A tryptophan on a helical face marks the binding site on the SIS domain of glutamine--fructose-6-phosphate aminotransferase from Campylobacter jejuni. It lies in a hydrophobic patch bordered by charged side chains and loops.

Target sequence: VFDELNNEDLSQVDEITLCACGTSYHAAMASAYLFERIAKVKAKVEIASEFRYREAIIKKDSLFIVISQSGETADTLEALKIAKEQGAKTFAICNVDNSNIVRLAHLSLLTRAGIEKGVASTKAFATQVLTLWMLAIFMAQKRNL

Starting minibinder, 63 residues: QNSPKRDVRIFIKAAREVKKEFGPEIAEEIIENGRESLEEQLKEKGAEDLIKELRKKTKEVLN

Co-folded model of the target and the binder:
Amino acid sequence: VFDELNNEDLSQVDEITLCACGTSYHAAMASAYLFERIAKVKAKVEIASEFRYREAIIKKDSLFIVISQSGETADTLEALKIAKEQGAKTFAICNVDNSNIVRLAHLSLLTRAGIEKGVASTKAFATQVLTLWMLAIFMAQKRNL
Amino acid sequence: QNSPKRDVRIFIKAAREVKKEFGPEIAEEIIENGRESLEEQLKEKGAEDLIKELRKKTKEVLN
């Protein structure tokens, strides 16, 4: 899952921004504190539309994580472009490979949620939360915590 | 280096944290969906031999 991240210098990251819409925003909200608690990195959550509208400033070399089930969420794609243009390290957490968001980000982590029967957002939320929590633990390990 | 064993270990650590932070039904949902996702990734990497251990340890977390 994290093989490409082994080649990234995540030990120097001092700020994380999690950016999403809808159900993915709630997964980010449920997860952001774990990055500070376990990985000892400040983390904040942004709604993608507000990030775009505010013309937000992002710190160069910070970690900018977008979460999208489809990888085609327009506001999230635009937020990703803004962060990338400002020099952030960009990661995409998506269920679908080869989407616009996945292709634009420096790296991607695929949730590979199974087929939903009935309520589609339940599996997306569950896998997004777990993926974010695994990432926080992975980062803690790379930082020898 | 590629480490399917590391993926399993990190998953189990994450599952334990989820169990502490969420109510039991929500925690089970998160953990079981994550296990299914990791099993697919282990199959793609040719590490199916780790699936039995993954399932056993996941069951221990949920108990």

The binder's first helix covers this tryptophan, W133, along with target M134 and I137. Its second helix runs past target L130 and K123 to the loop holding T111 and R112. All structures and outcomes here are computed, and statements about binding reflect the predicted quality of the interface, untested by experiment. Each mutant is made from the running best and compared with it.

## Mutant 1: E29M+Q41N

In the binder's second helix, E29 rests against target T122 and Q41 against target R112. With both replaced, computed binding goes up, and the pair is carried forward. M29 keeps T122 and reaches target F125, while the shorter N41 meets target V1. Binder F22 loses target V129. Methionine plausibly suits an aromatic neighbor better than glutamate does, but neither substitution is tested alone.

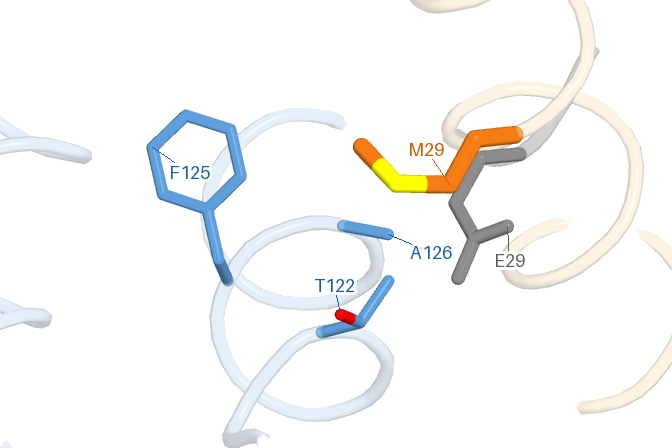
E29M beside target T122, F125 and A126, with the old side chain gray, the new one orange and target residues blue. Here and below, any dashes link polar atoms that lie close in one sampled model; some don't hold up in repeat predictions, and the text doesn't count them.

## Mutant 2: I10L+M29Q

I10, in the first helix, nestles among target F2, M134, I137, F138 and Q141, and binder M29 touches T122 and F125. The mutant ranks far lower. L10 misses Q141, Q29 only grazes target A126, and binder I30 loses target V129 and L130. Either the altered branching at position 10 or the polar amide at 29 could loosen the hydrophobic packing.

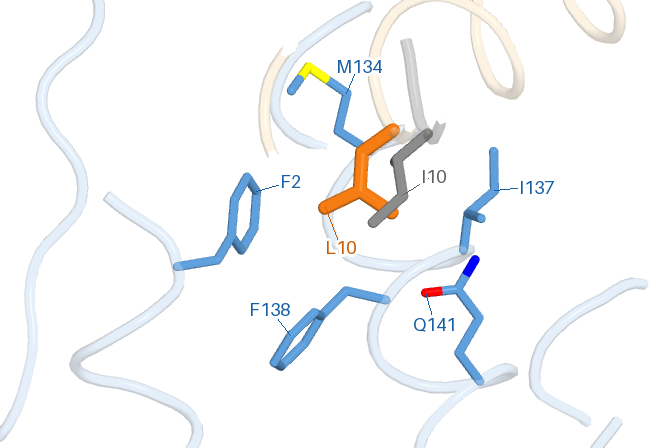
I10L among target F2, M134, I137, F138 and Q141.

## Mutant 3: D7P

D7, near the start of the first helix, touches target V1 and hydrogen-bonds to its backbone. Proline here is predicted to improve binding and joins the running best. P7 keeps the V1 contact without the hydrogen bond. Elsewhere, binder N33 gains a hydrogen bond to target K123, N41 gains one to the backbone of target L110, and S37 meets target T127, while E44 loses its salt bridge to target R112. Proline is often tolerated in a helix's first turn and may adjust how the whole binder sits.

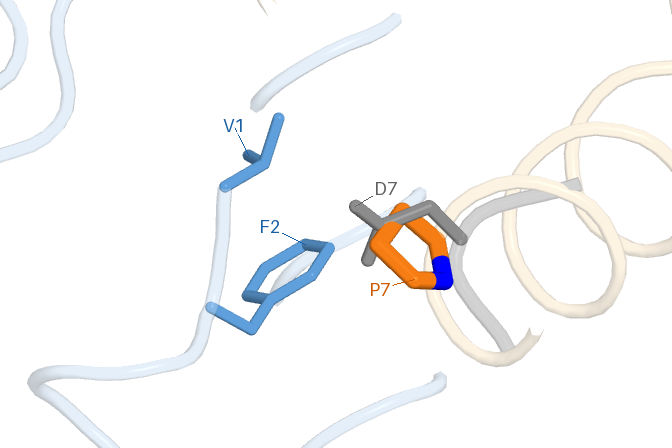
D7P beside target V1 and F2.

## Mutant 4: L38Y

L38, in the second helix, only brushes target V1. Tyrosine is computed to be unfavorable. Y38 finds no lasting partner on the target, binder M29 loses target F125, and binder I30 loses target L130. The larger ring may shift the helix without adding useful contact.

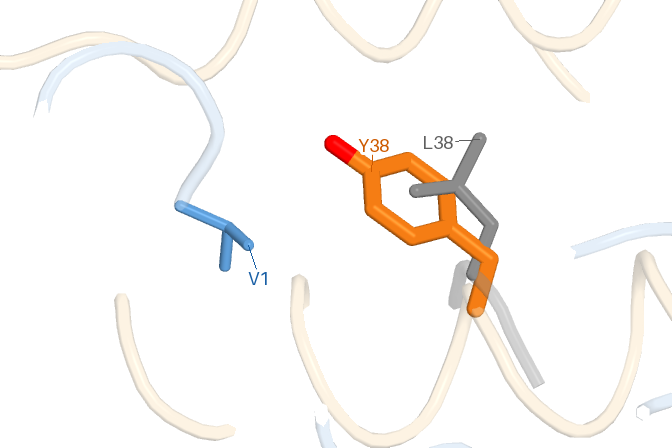
L38Y near target V1.

## Mutant 5: F11V

F11, in the first helix, lies across target L130 and M134. With valine, predicted affinity is far lower. V11 reaches only M134, and the hydrogen bond from binder N33 to target K123 disappears, along with some packing by binder I10 and N41. Binder E44 regains its salt bridge. Valine is probably too small to fill the space the ring occupies.

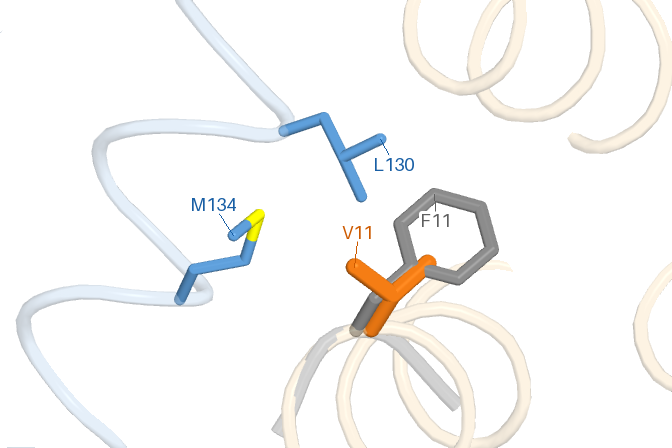
F11V against target L130 and M134.

## Mutant 6: E21L+M29L

E21, at the end of the first helix, touches target Y33 and W133, hydrogen-bonds to Y33 and forms a salt bridge with R37. Binder M29 contacts target T122 and F125. Computed binding goes down sharply with leucine at both positions, and the binder cannot be placed reliably. Leucine cannot make glutamate's polar bonds, but there are no dependable contacts to show which substitution is responsible.

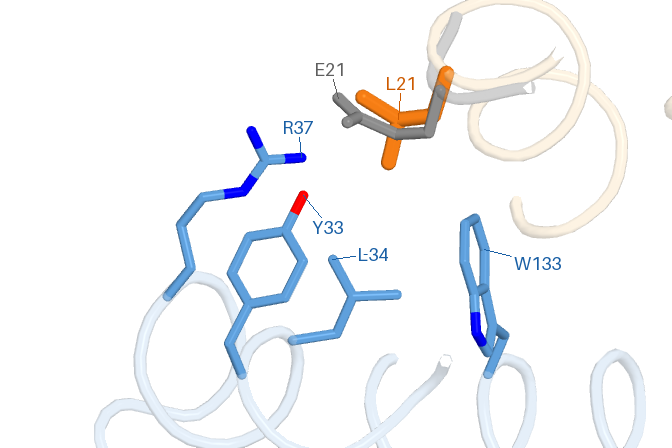
E21L with target Y33, L34, R37 and W133.

## Mutant 7: S37P

S37, within the second helix, hydrogen-bonds to the backbone of target T111 and touches T127. Proline is predicted to impair binding severely, and the modelled arrangement of the complex becomes uncertain. Proline removes both the hydroxyl and a backbone hydrogen-bond donor, so it probably breaks the link to the target loop and may also bend the helix.

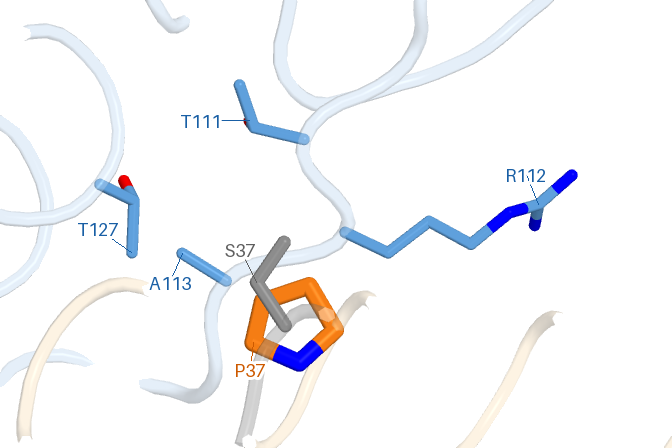
S37P laid onto the earlier design's pose, with target T111, R112, A113 and T127.

## Mutant 8: I31V+N41W

In the second helix, I31 has only glancing contact with target L130. Binder N41 touches target V1 and R112 and hydrogen-bonds to R112 and the L110 backbone. This pair ranks far lower, with no trustworthy placement on the target. A bulky indole replacing a small, bonded amide seems the likelier cause, although I31V may contribute.

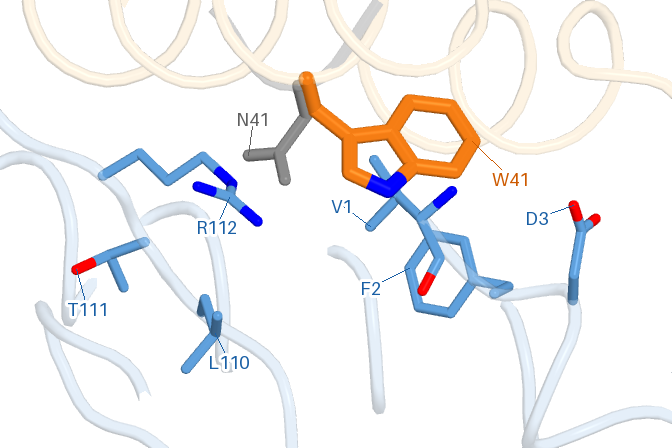
N41W laid onto the earlier design's pose, with target V1, F2, D3 and L110 to R112.

## Mutant 9: K45V

K45, late in the second helix, skims target V1 and D3 in the running best. Valine leaves computed binding about the same and is not kept. V45 makes no persistent target contact, which suggests that the lysine contributes little at this edge.

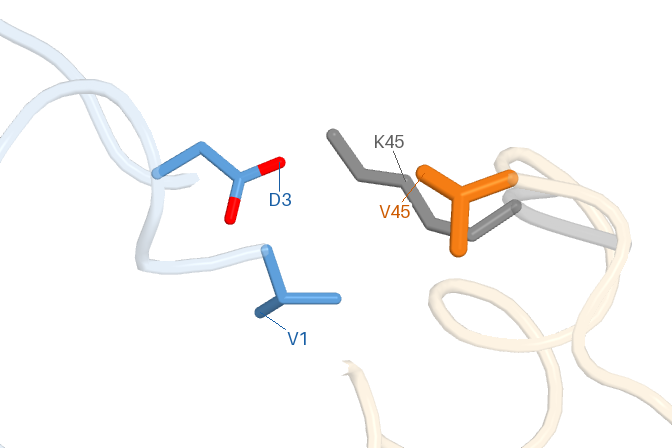
K45V near target V1 and D3.

## Mutant 10: A14V+R35E

A14, in the first helix, sits against target W133 and M134, while R35 in the second only just reaches target L130. The pair is computed to be highly unfavorable, and no convincing bound arrangement emerges. Valine may crowd the tryptophan where a methyl group fits, but its effect cannot be separated from the charge reversal at position 35.

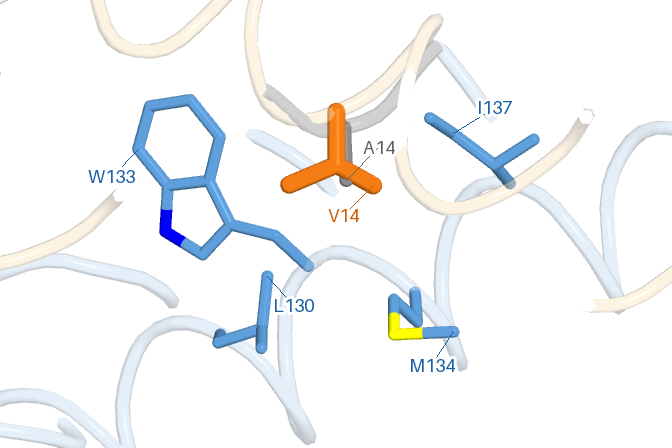
A14V with target L130, W133, M134 and I137.

## Mutant 11: E21V+F22Y

Binder E21 bonds to target Y33 and R37, and both it and F22, in the following loop, touch target W133. Predicted affinity is essentially unchanged, so the running best stands. V21 keeps only W133, and Y22 lightly contacts target A30, V129 and W133. The glutamate's polar bonds are evidently dispensable in this pairing. Tyrosine might compensate, though the contacts do not show how.

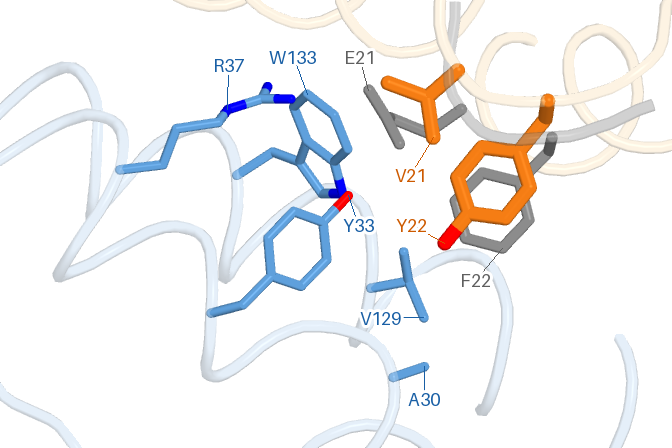
E21V+F22Y with target A30, Y33, R37, V129 and W133.

## Mutant 12: R6K

R6, early in the first helix, hydrogen-bonds to target N6 and leans on F138. The lysine mutant ranks about level and is set aside. K6 retains F138 but loses the hydrogen bond, and binder M29 loses target F125. Neither contact appears essential, and lysine's similar charge and long chain may be enough here.

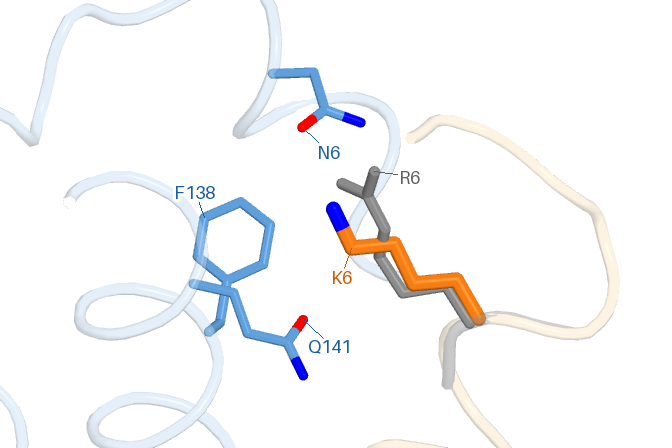
R6K beside target N6, F138 and Q141.

## Mutant 13: S37A

Binder S37 bonds to the backbone of target T111 and lies against T127. Removing its hydroxyl sends computed binding far down. A37 scarcely reaches T111, and the hydrogen bonds from binder N33 to target K123 and from binder N41 to target L110 and R112 also vanish. Because alanine favors helices, the likely cause is the loss of an anchor that aligns the neighboring polar contacts.

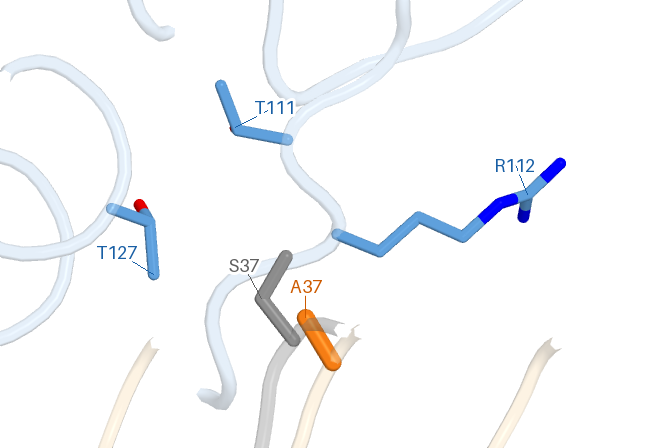
S37A with target T111, R112 and T127.

## Mutant 14: N33F+L38Y

N33, in the second helix, hydrogen-bonds to target K123 and touches A126, while binder L38 grazes target V1. The aromatic pair is predicted to impair binding. F33 stays against K123 and A126 without the hydrogen bond, and Y38 now meets target V1 and M134. Binder I10, M29 and I30 lose target F2, F125 and L130, respectively. The added bulk may displace existing packing, as L38Y alone also suggests.

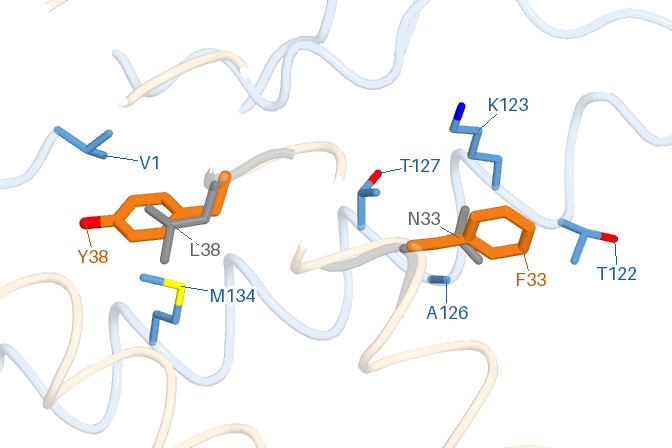
N33F+L38Y with target V1, T122, K123, A126, T127 and M134.

## Mutant 15: E21M

Binder E21 pairs with target R37, hydrogen-bonds to Y33 and rests on W133. With methionine as the only change, predicted affinity is much lower. M21 contacts both aromatic rings but makes neither polar bond, and binder M29 loses target F125. The carboxylate probably matters, yet the neutral result of E21V+F22Y implies that side-chain shape or the adjacent residue also counts.

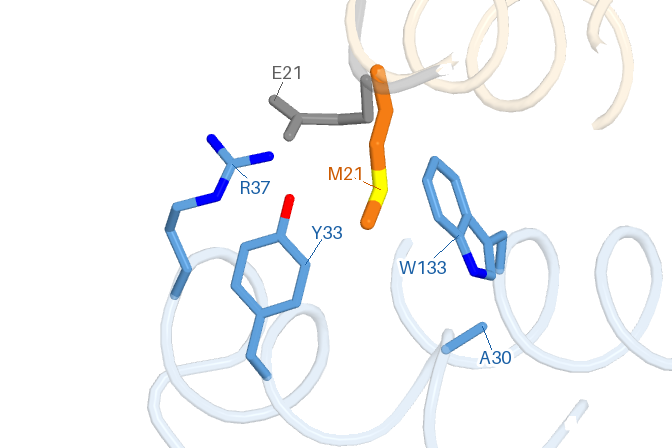
E21M with target A30, Y33, R37 and W133.

## Mutant 16: E21T+N33L

Binder E21 makes polar bonds to target Y33 and R37, and binder N33 makes one to target K123. The double mutant ranks far lower. T21 still hydrogen-bonds to Y33 and touches target W133 but lacks the salt bridge, and L33 meets target K123 and A126 through packing alone. Binder M29 and I30 also lose hydrophobic contacts. Weaker pairing with the target's basic residues is a possible cause, with each substitution's share unresolved.

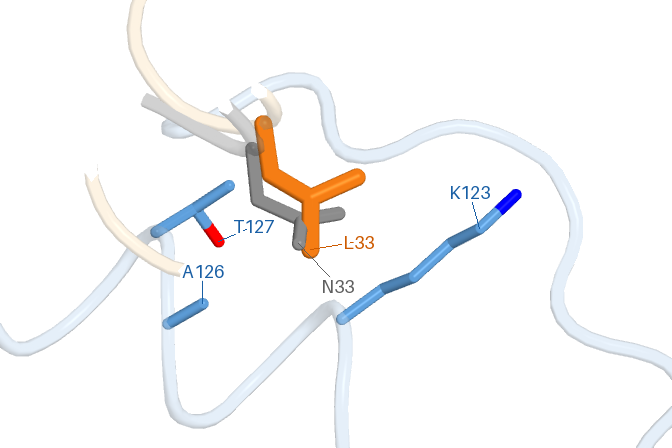
N33L beside target K123, A126 and T127.

## Mutant 17: I30S

I30, in the second helix, covers target A126, V129 and L130. Computed binding goes down with serine. S30 keeps A126 and L130 but misses V129. Binder V18 and F22 pick up new packing, while binder E17 loses its salt bridge to target R37. A small polar residue probably covers this nonpolar patch poorly and lets the binder shift.

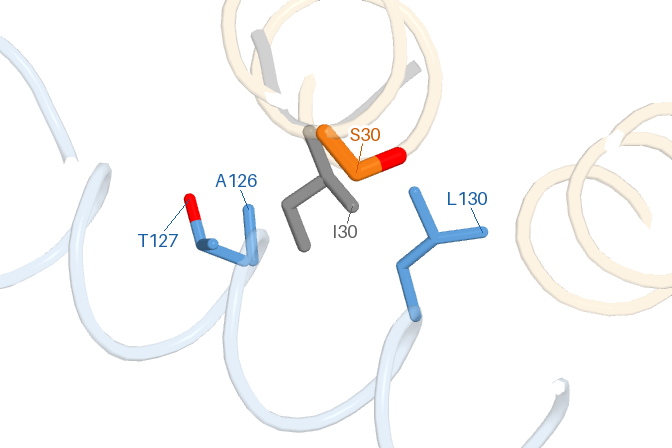
I30S with target A126, T127 and L130, the old binder laid onto the new pose.

## Mutant 18: R6Q+E44M

Binder R6 hydrogen-bonds to target N6 and touches F138. E44, in the second helix, lies against target R112 without a salt bridge. The pair is computed to be favorable and is kept. Q6 and M44 preserve those contacts. Binder E17 gains a hydrogen bond to target W133 while losing R37 and I38, and binder A14 loses target M134. Methionine may suit the aliphatic stem of R112, but the contacts do not clearly explain the gain or assign it to either substitution.

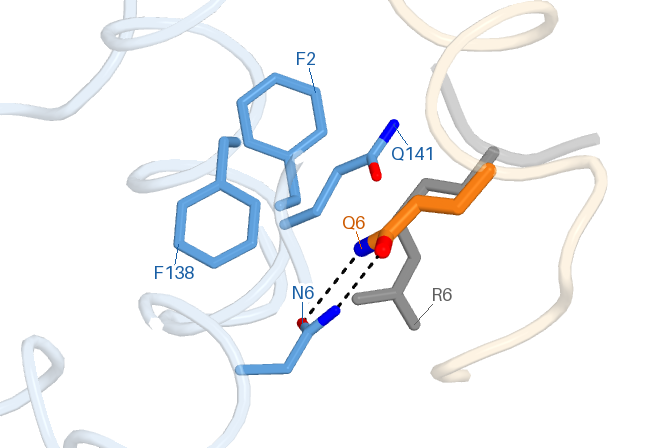
R6Q with target F2, N6, F138 and Q141.

## The resulting design

The overall best is mutant 18, which carries R6Q+D7P+E29M+Q41N+E44M. It ranks far higher than the starting design, and its interface is predicted with confidence.

Final sequence: QNSPKQPVRIFIKAAREVKKEFGPEIAEMIIENGRESLEENLKMKGAEDLIKELRKKTKEVLN

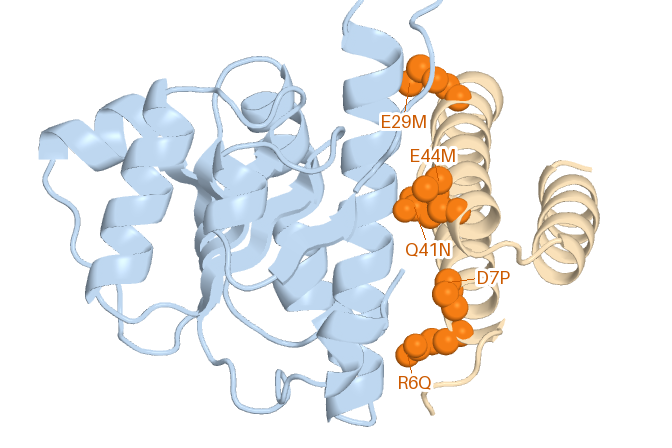
The whole final complex, with the target pale blue, the binder pale orange and side chains that differ from the start as orange spheres.

## What the target wants from a binder

The predictions favor close hydrophobic coverage of the target surface from A126 to F138. Single substitutions support a large aromatic residue at binder position 11 and a sizeable nonpolar one at 30. Isoleucine at 10 and a small alanine at 14, facing target W133, also look worth keeping, although that evidence comes from double mutants.

Around this patch, the predictions favor well-placed polar groups. Binder S37, bonded to the backbone of target T111, is the clearest case, flanked by asparagines at 33 and 41 that engage target K123, L110 and R112. Glutamate at 21 suits target Y33 and R37, though valine is tolerated there together with tyrosine at 22. At the edges, proline at 7 is favored on its own, whereas Q6, M29 and M44, like N41, are supported only as members of pairs. Position 45 appears permissive.

The changes to avoid, by these predictions, are shrinking binder residue 11 or 30, removing the hydroxyl at 37, and placing tyrosine at 38 or methionine at 21. Large nonpolar residues at 33 or 41 are also suspect, since every mutant carrying one ranks lower.